Our target is a Sel1 repeat family protein from Burkholderiales, with this sequence: MPPKRSLAVLIILATLGAGAQALEPNPKLREIAAADQQDRAGPIEGIDYTQLAGRDAERRIQVRRLLEQGEVRAAEDYFYAALVFQHGETVEDFKLAFSLVSIAAALRPERPGPKAAACSAWDRLLLRSGKPQWYGTQFERSAKTGKMELSAVDESAVTDGDRKACGLPTLQESRDGAGQLK

The binder, a nanobody, started from this sequence: QLQLQESGPGLVKPSETLSLTCTVSGGSVSYKLYSWGWIRQPPGKGLEWIGDIFGGDNTFYNPSLENRVTISVDTSKNQFSLKLSSVTAADTAVYYCARRVNPGSGLPIYAVRGQGTLVTVSS

Backbone model:
């Protein structure tokens, strides 16, 4: 039941954050997140995945240090830190990504972006833990057909109402949209 | 086949707003699973990510630009657009629009992009 424990921690942190002046985003985190996105701006064919994995790992080390130093504080900081761990490799990276983006969503509940990202991070954590996803946010290329398709979904875990609450399409819409991916 | 085409003025005066439109054909901008984004390449430099809009109205902007950037969708015209305010010569670049899947999905971020359009900021 990790989300409930994370939400309890978020409630405490959100109360503290809500009572303070708006925190300035950490410029180091903005630069790290921009570098993450920059590495992914080019065409697929030009991506050197070995070098990308190395730069992603270095960014995870940098963000972990910032976390340890108490330098991840603003809602934007949590979102950018989560992005870095969402491009991780281990279950622990994906747990951290989900936890950090859940804090971002709690600090700025009026913003739909962190909420959608939290539901996506949950799906990635499930899949990387060997479990089917819930919200229908993760895709894979079928080795058999070559077509993009949704990765395995536990269709009983959440409703389409729950998906819409995350700012996500219905499950059927996501399945239909997979056929439009190359 | 999905195709994206950038359009807009090639010359913009300093301090004004750069405004570009991406017209999508062979697909729909209204499908919320996709992320619709802008990237640019200044002369002699690498590509720079500007921002994305996903889920229909959820934006994620490069923090260095976020005070000046707006990305929006017009579903009736099947277009999405970029506005970059208060431009300077540093904003001169080739601008590309692109479609990708939600950043949390693990798919490549820019799967399909347009041909690019040069925008020069000059007096």
């Amino acid at each position: 039941m990790p989300p409930k424990r994370s939400l309890a921690v978020l409630i405490i942190l959100a109360t503290l954050g809500a009572g303070a002046q708006a925190l300035e985003p950490n410029p180091k985190l903005r630069e790290i997140a921009a570098a993450d996105q920059q590495d992914r701006a080019g065409p697929i064919e030009g991506i050197d995945y070995t070098q990308l994995a190395g730069r992603d790992a270095e960014r995870r080390i940098q963000v972990r240090r910032l976390l340890e130093q108490g330098e991840v504080r603003a809602a934007e900081d949590y979102f950018y830190a989560a992005l870095v761990f969402q491009h991780g490799e281990t279950v622990e990276d994906f747990k951290l990504a989900f936890s950090l983006v859940s804090i971002a969503a709690a600090l700025r509940p009026e913003r739909p972006g962190p909420k959608a990202a939290a539901c996506s991070a949950w799906d990635r954590l499930l899949l990387r833990s060997g479990k089917p996803q819930w919200y229908g946010t993760q895709f894979e290329r079928s080795a058999k057909t070559g077509k993009m398709e949704l990765s395995a979904v536990d269709e009983s875990a959440v409703t389409d109402g729950d998906r819409k609450a995350c700012g996500l399409p219905t499950l059927q819409e996501s399945r239909d949209g997979a056929g439009q991916l190359k | 086949q999905l195709q994206l085409q950038e359009s807009g003025p090639g010359l913009v005066k300093p301090s004004e707003t750069l405004s570009l439109t991406c017209t999508v054909s062979g697909g729909s901008v209204s499908y919320k699973l996709y992320s619709w984004g802008w990237i640019r390449q200044p002369p002699g430099k690498g590509l720079e990510w500007i921002g994305d809009i996903f889920g229909g109205d959820n934006t994620f902007y490069n923090p260095s630009l976020e005070n000046r950037v707006t990305i929006s969708v017009d579903t009736s015209k099947n277009q999405f657009s970029l506005k970059l305010s208060s431009v300077t010569a540093a904003d001169t670049a080739v601008y590309y629009c692109a479609r990708r899947v939600n950043p949390g999905s693990g798919l490549p971020i820019y799967a399909v992009r347009g041909q690019g359009t040069l925008v020069t900021v000059s007096s």

The site was largely helical. On the target, Phe79, Ala82, Leu83 and Ala117 formed a nonpolar patch beside the polar Gln86 and Gln138. Around it lay the stretch from Gln37 to Ile44, a loop carrying Arg111, and a surface including Phe139 and Pro169.

Numbering runs sequentially along each chain, with no antibody scheme. Nothing here was measured: a model predicted the structures, and each swap's effect was inferred from how it rated the interface.

We begin with p.Asp57Phe/p.Arg100Tyr/p.Pro108Val. In the binder's CDR2 loop, Asp57 grazed target Pro112, while in CDR3, Arg100 hydrogen-bonded to target Gln37 and Pro108 rested on target Ile44. This mutant ranked far lower than the start and was dropped. The model could not place it with confidence, so there were no reliable contacts to explain why.

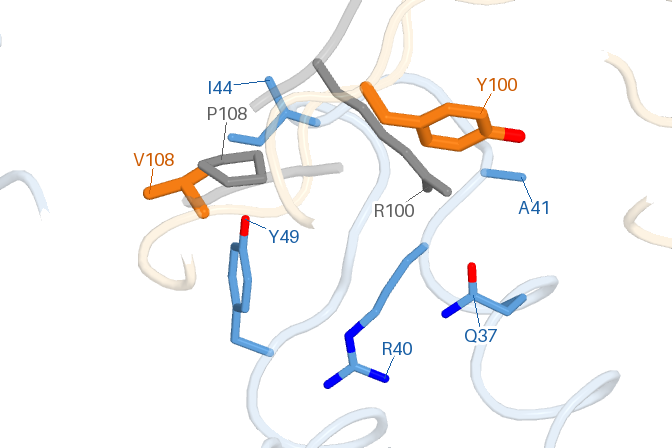
The swaps p.Arg100Tyr/p.Pro108Val near target Gln37, Arg40 and Ile44, with old side chains gray, new ones orange and target residues blue. Only one of the repeated predictions is pictured each time, with dashes for its possible hydrogen bonds; some don't hold up in repeat predictions, and the text doesn't count them.

Next came p.Gly104Phe in CDR3, where the glycine backbone hydrogen-bonded to target Gln86 and Gln138. Predicted affinity was far higher, making this the best design so far. The backbone bonds survived, and the ring settled among target Phe79, Ala82, Leu83, Gln86, Val101 and Ala117. The pose also shifted, bringing binder Lys32 against target Ala116 and Gly167. Burying a ring on nonpolar surface that glycine had left uncovered probably drove the gain.

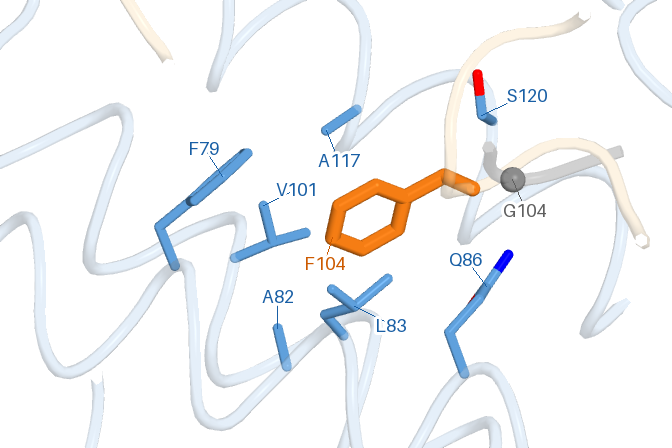
The swap p.Gly104Phe among target Phe79, Leu83, Gln86 and Ala117.

On that background, p.Tyr31Asn replaced a CDR1 tyrosine that lay against target Pro169 and hydrogen-bonded to target Glu173. The modelled interface improved, and the swap was kept. Asparagine still touched the proline but gave up the hydrogen bond. Elsewhere, the backbone of binder Thr59 gained a bond to target Tyr80, and binder Pro103 met target Leu83, so the smaller residue may have let the other loops seat better.

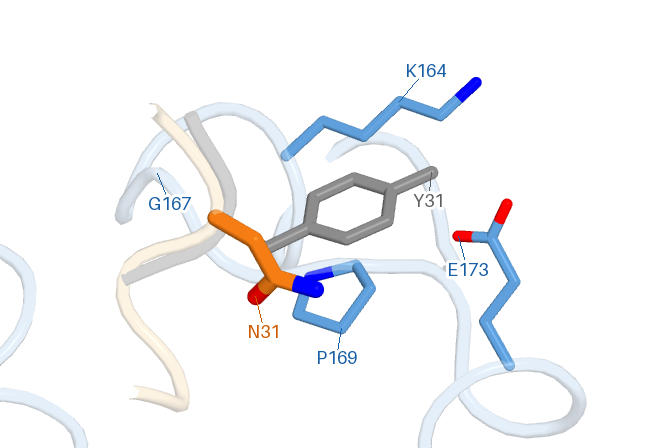
The swap p.Tyr31Asn beside target Pro169 and Glu173.

With p.Ala111Asp, a charge replaced a CDR3 alanine that only brushed target Gln180 and Leu181. This was predicted to weaken binding and was set aside. Aspartate pressed against target Leu181, while binder Arg99 lost its hydrogen bond to target Gln180. A carboxylate sheds water reluctantly, and a leucine neighbour probably offered little in return.

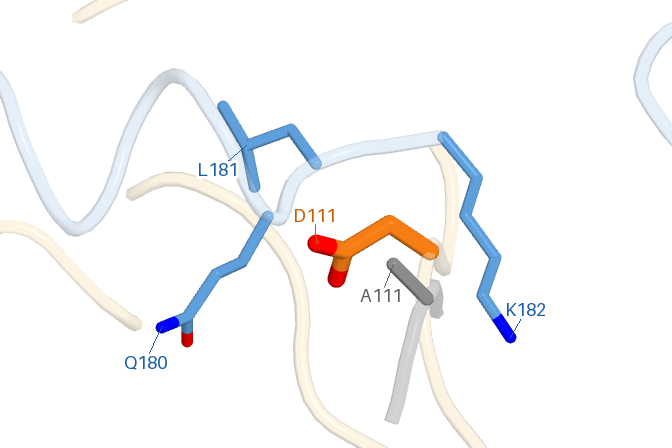
The swap p.Ala111Asp near target Gln180, Leu181 and Lys182.

The swap p.Ile109Gly removed a CDR3 side chain that leaned on target Ile44. The ranking hardly moved, so the best design so far stood. Glycine formed a backbone-to-backbone hydrogen bond with target Arg40, and binder Tyr110 reached target Ala41, perhaps offsetting the lost packing.

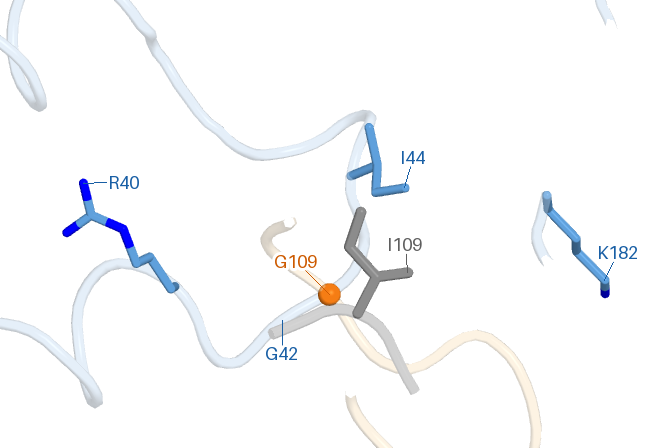
The swap p.Ile109Gly near target Arg40, Gly42 and Ile44.

Now consider p.Tyr61Phe/p.Phe104Lys/p.Ser105Gln. Binder Tyr61, in CDR2, skimmed target Arg30 and Ala34; binder Phe104 covered the nonpolar patch; and its neighbour Ser105 hydrogen-bonded to target Arg124 and Thr137. The modelled interface deteriorated sharply, and the mutant was discarded. Position 61 stayed peripheral, but the lysine left the patch for a salt bridge with target Glu140, and the glutamine traded serine's bonds for contact with target Phe94. Vacating the patch was a likely cost, though these swaps were not tested separately.

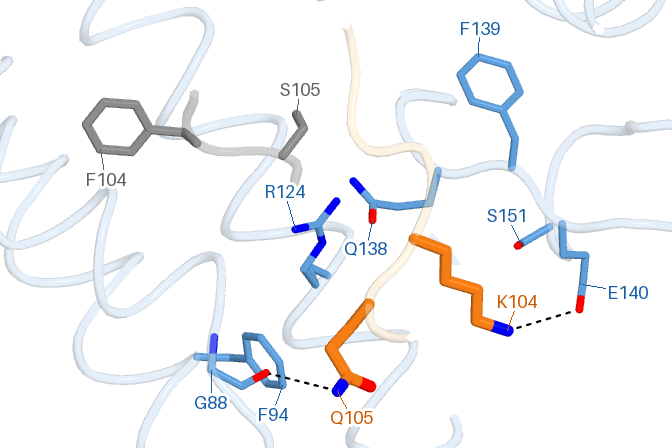
The swaps p.Phe104Lys/p.Ser105Gln near target Phe94, Arg124 and Glu140, with the old binder laid onto the new pose.

Back in CDR1, p.Leu33Thr shortened a leucine that touched target Thr137, Phe139, Pro169 and Ser174. Predicted affinity was essentially unchanged, and leucine stayed. Threonine retained only target Phe139, suggesting that the wider contacts contributed little.

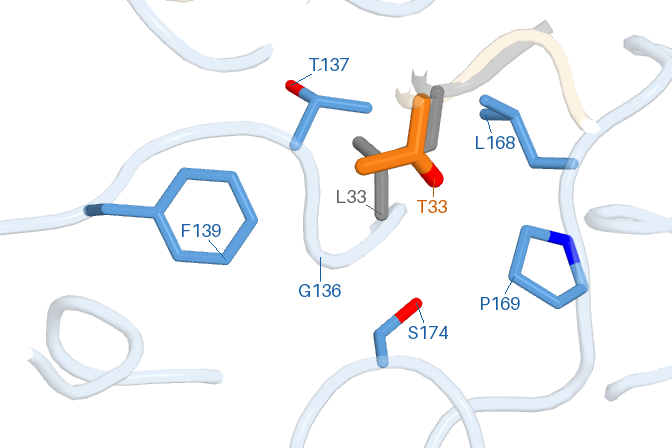
The swap p.Leu33Thr among target Thr137, Phe139, Pro169 and Ser174.

In CDR2, p.Gly55Val added a branched side chain where glycine scarcely reached target Pro112 and Gly113. By the model, this mutant was less likely to bind, and it was not kept. Valine met target Gly113 and nothing was lost elsewhere, so the contacts did not explain the result. Possibly the loop needed glycine's backbone freedom.

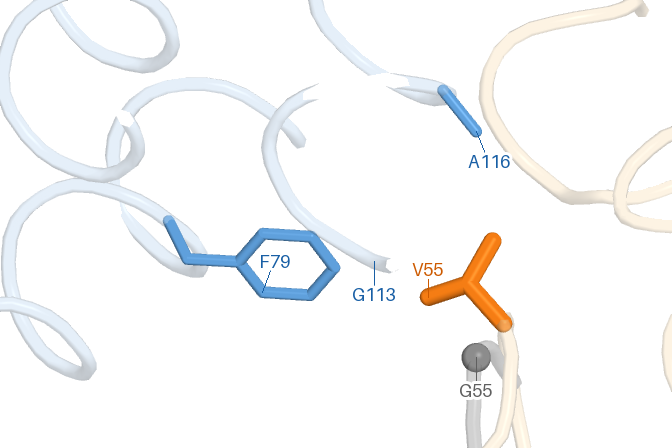
The swap p.Gly55Val near target Phe79, Gly113 and Ala116.

Then came p.Asn58Leu/p.Ile109Gly/p.Ala111Asp. The CDR2 asparagine lay against target Phe79, the isoleucine against target Ile44, and the alanine just within reach of target Gln180 and Leu181. The combination ranked higher, and all three swaps entered the best design so far. Leucine spread across target Phe79, Gly113 and Pro114, glycine bonded to the backbone of target Arg40, and aspartate touched target Leu181. Binder Arg100 also gained hydrogen bonds to the backbone of target Gln37 and Arg40. Since the CDR3 swaps had not helped individually, leucine's nonpolar packing was a plausible cause, but it was never tried alone and the swaps may have cooperated.

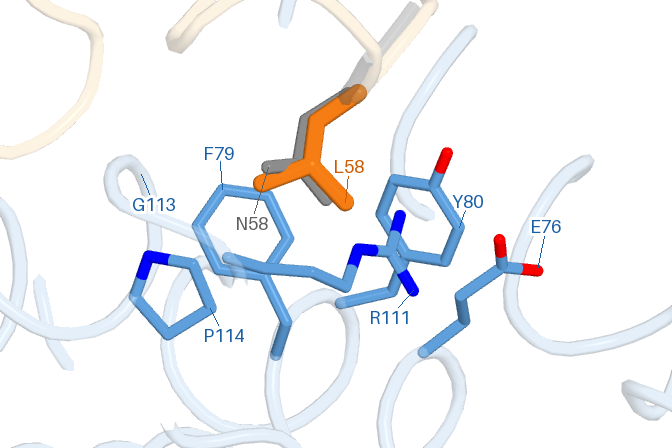
The swap p.Asn58Leu beside target Phe79, Gly113 and Pro114.

The mutant p.Gly55Tyr/p.Leu58Val/p.Tyr61Arg changed that leucine along with two marginal CDR2 residues, the glycine near target Pro112 and Gly113 and the tyrosine near target Ala34. Predicted affinity was lower, and none of these swaps went forward. The new tyrosine covered target Phe79, Gly113, Ala116 and Ala117, valine held only target Phe79, and arginine remained marginal. Binder Lys32 also lost its backbone bond to target Gly167. Bulk at position 55 or reduced reach at 58 could have been responsible.

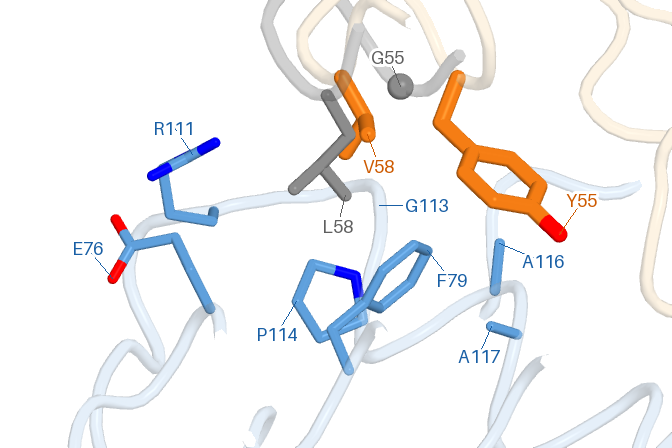
The swaps p.Gly55Tyr/p.Leu58Val near target Phe79, Gly113, Pro114 and Ala116.

What about p.Lys32Gly? This CDR1 lysine lay along target Pro112, Ala116 and Gly167, bonding to the last backbone to backbone. The mutant ranked about level with the best design so far, which kept its lysine. Glycine preserved the hydrogen bond, so the main chain probably mattered more here than the side chain.

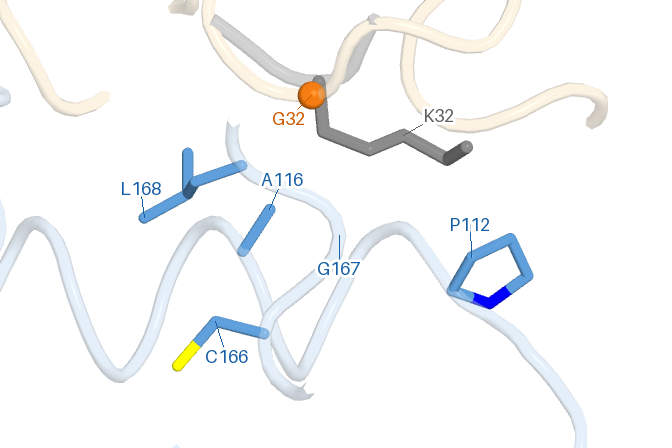
The swap p.Lys32Gly near target Pro112, Ala116 and Gly167.

Larger aromatics arrived with p.Asn31Tyr/p.Leu58Trp/p.Phe104Trp. The asparagine had touched target Pro169, the leucine target Phe79, Gly113 and Pro114, and the phenylalanine the nonpolar patch. The modelled interface deteriorated, and the mutant was left behind. Tyrosine extended to target Ser174 and Gly177, binder Trp58 reached target Glu76, Tyr80 and Arg111, and binder Trp104 kept most of phenylalanine's partners. Meanwhile, binder Lys32 lost its backbone bond. The added bulk may have disturbed the fit, though no single swap could be blamed.

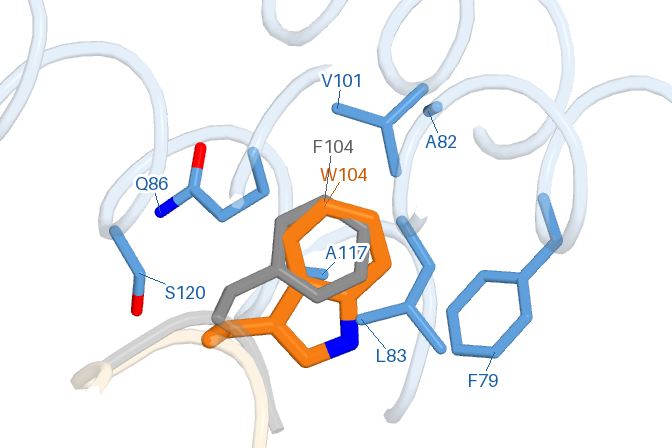
The swap p.Phe104Trp among target Phe79, Leu83, Gln86 and Ala117.

In CDR3, p.Pro108Phe replaced a proline resting on target Arg40 and Ile47. By the model, binding was about as likely as before, and proline remained. The ring additionally reached target Ile44, Tyr49 and Leu52, but this extra nonpolar contact brought no evident benefit.

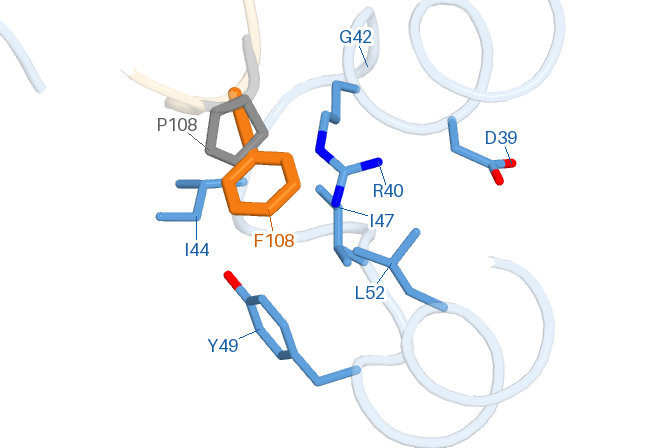
The swap p.Pro108Phe near target Arg40, Ile44, Ile47 and Tyr49.

The swap p.Asp57Gly removed a CDR2 aspartate that by now formed a salt bridge with target Arg111. It was predicted to weaken binding greatly and was rejected. Glycine found no stable partner, and other contacts were unchanged, which pointed to the charge pair as an important anchor.

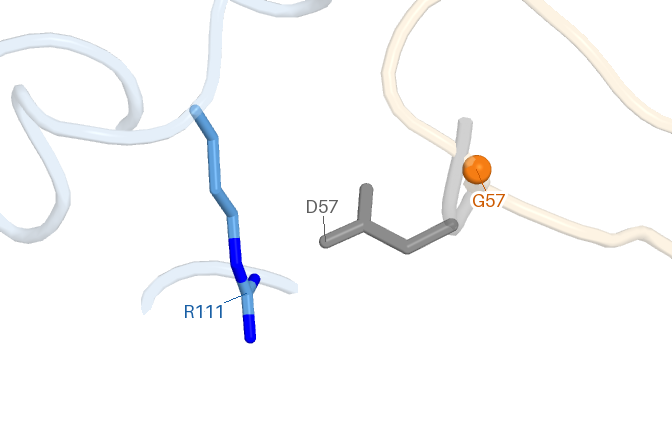
The swap p.Asp57Gly opposite target Arg111.

With p.Arg100Ile, the binder exchanged a CDR3 arginine that touched target Ala41 and hydrogen-bonded to the backbone of target Gln37 and Arg40. The mutant ranked lower, so arginine stayed. Isoleucine made no lasting contact, while binder Pro103 slipped off target Leu83 and binder Phe104 off target Ala121. A long hydrogen-bond donor probably helped hold the loop in place.

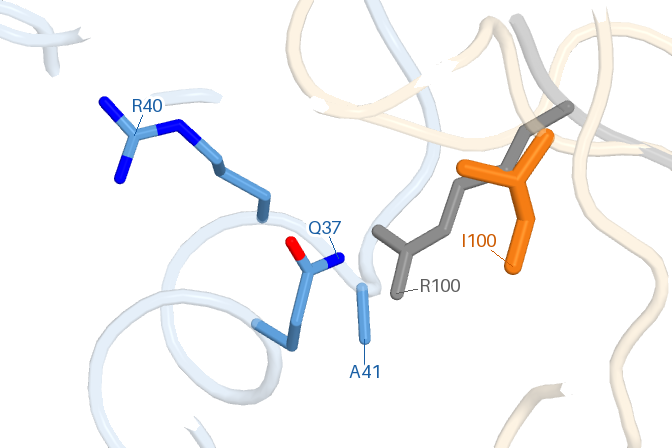
The swap p.Arg100Ile near target Gln37, Arg40 and Ala41.

The combination p.Arg100Lys/p.Phe104Gly/p.Tyr110Ile altered the same arginine, the ring on the nonpolar patch, and a CDR3 tyrosine touching target Ala41. Predicted affinity fell, and the best design so far was unchanged. Lysine still bonded to target Gln37, and isoleucine kept target Ala41 while adding a backbone bond to target Gly42. Glycine made backbone bonds but left the patch bare. That loss fitted the earlier single swap at position 104, although the other swaps may have contributed.

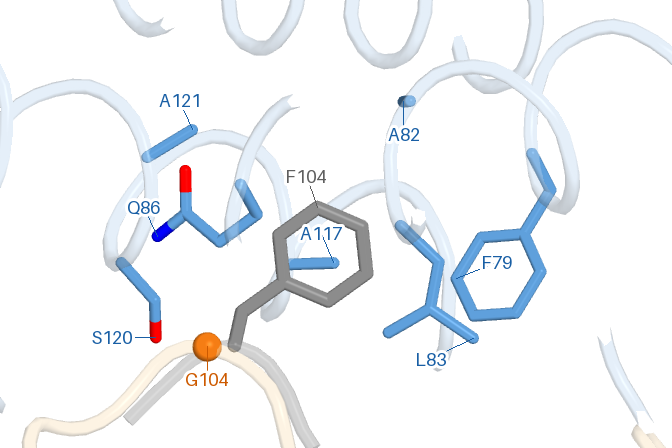
The swap p.Phe104Gly among target Phe79, Leu83, Ala117 and Ala121.

Returning to CDR2, p.Leu58Phe put a ring where leucine contacted target Phe79, Gly113 and Pro114. The modelled interface was about as good as before, and leucine was retained. Phenylalanine touched target Glu76, Phe79, Arg111 and Pro114, while binder Phe60 lost contact with target Phe79, perhaps an even trade.

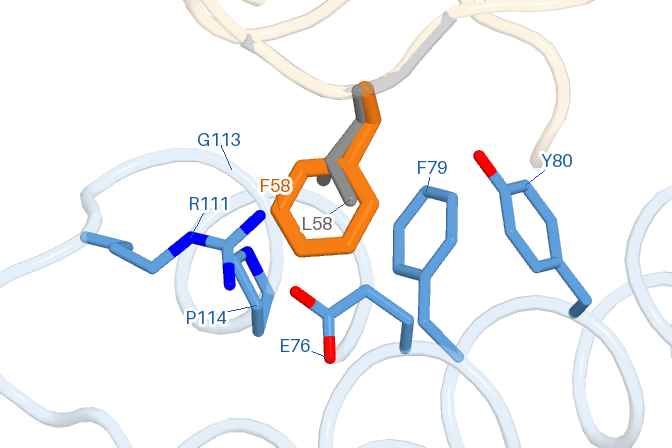
The swap p.Leu58Phe near target Glu76, Phe79, Arg111 and Pro114.

In p.Pro103Ile, the outgoing CDR3 proline nestled against target Gln37 and Leu83, with a backbone hydrogen bond to target His87. The model judged this mutant less likely to bind, and it was not adopted. Isoleucine kept those interactions and added target Phe79, so the contacts offered no explanation. Proline's rigidity may have helped shape the loop.

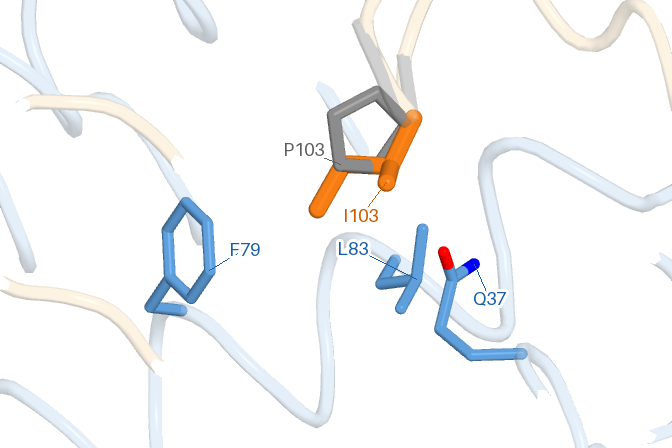
The swap p.Pro103Ile beside target Gln37, Phe79 and Leu83.

The best design overall carried p.Tyr31Asn/p.Asn58Leu/p.Gly104Phe/p.Ile109Gly/p.Ala111Asp. It ranked far higher than the start, had a confidently predicted interface, and had this sequence: QLQLQESGPGLVKPSETLSLTCTVSGGSVSNKLYSWGWIRQPPGKGLEWIGDIFGGDLTFYNPSLENRVTISVDTSKNQFSLKLSSVTAADTAVYYCARRVNPFSGLPGYDVRGQGTLVTVSS

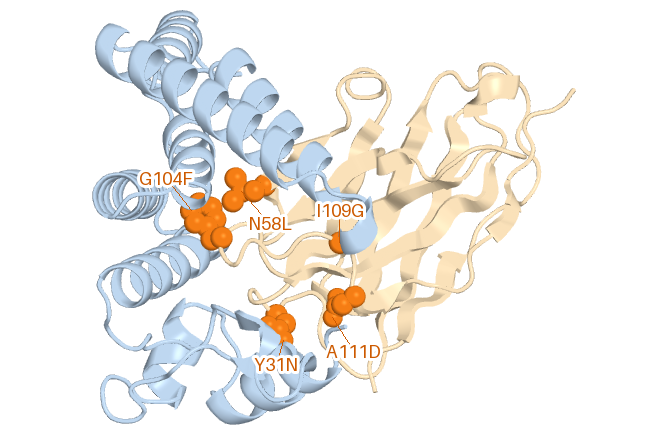
The whole final complex, with the target pale blue, the binder pale orange and side chains that differ from the start as orange spheres.

So what did this target want from a binder? Above all, the predictions favored phenylalanine at binder position 104, with its ring on the nonpolar patch and its backbone bonded to target Gln86 and Gln138, and aspartate at 57, paired with target Arg111. They also favored arginine at 100 to reach the target's backbone, proline at 103, glycine at 55, and asparagine over tyrosine at 31. At 58, leucine or phenylalanine suited the surface around target Phe79, while binder positions 32, 33, 108 and 109 tolerated the single swaps tried.

The predictions argued against removing the ring at 104 or replacing it with a charge, stripping the charged side chains from 57 or 100, adding bulk at 55, and introducing aspartate at 111 on its own. Nor did they reward contact for its own sake, since several larger side chains touched more of the target and ranked no higher.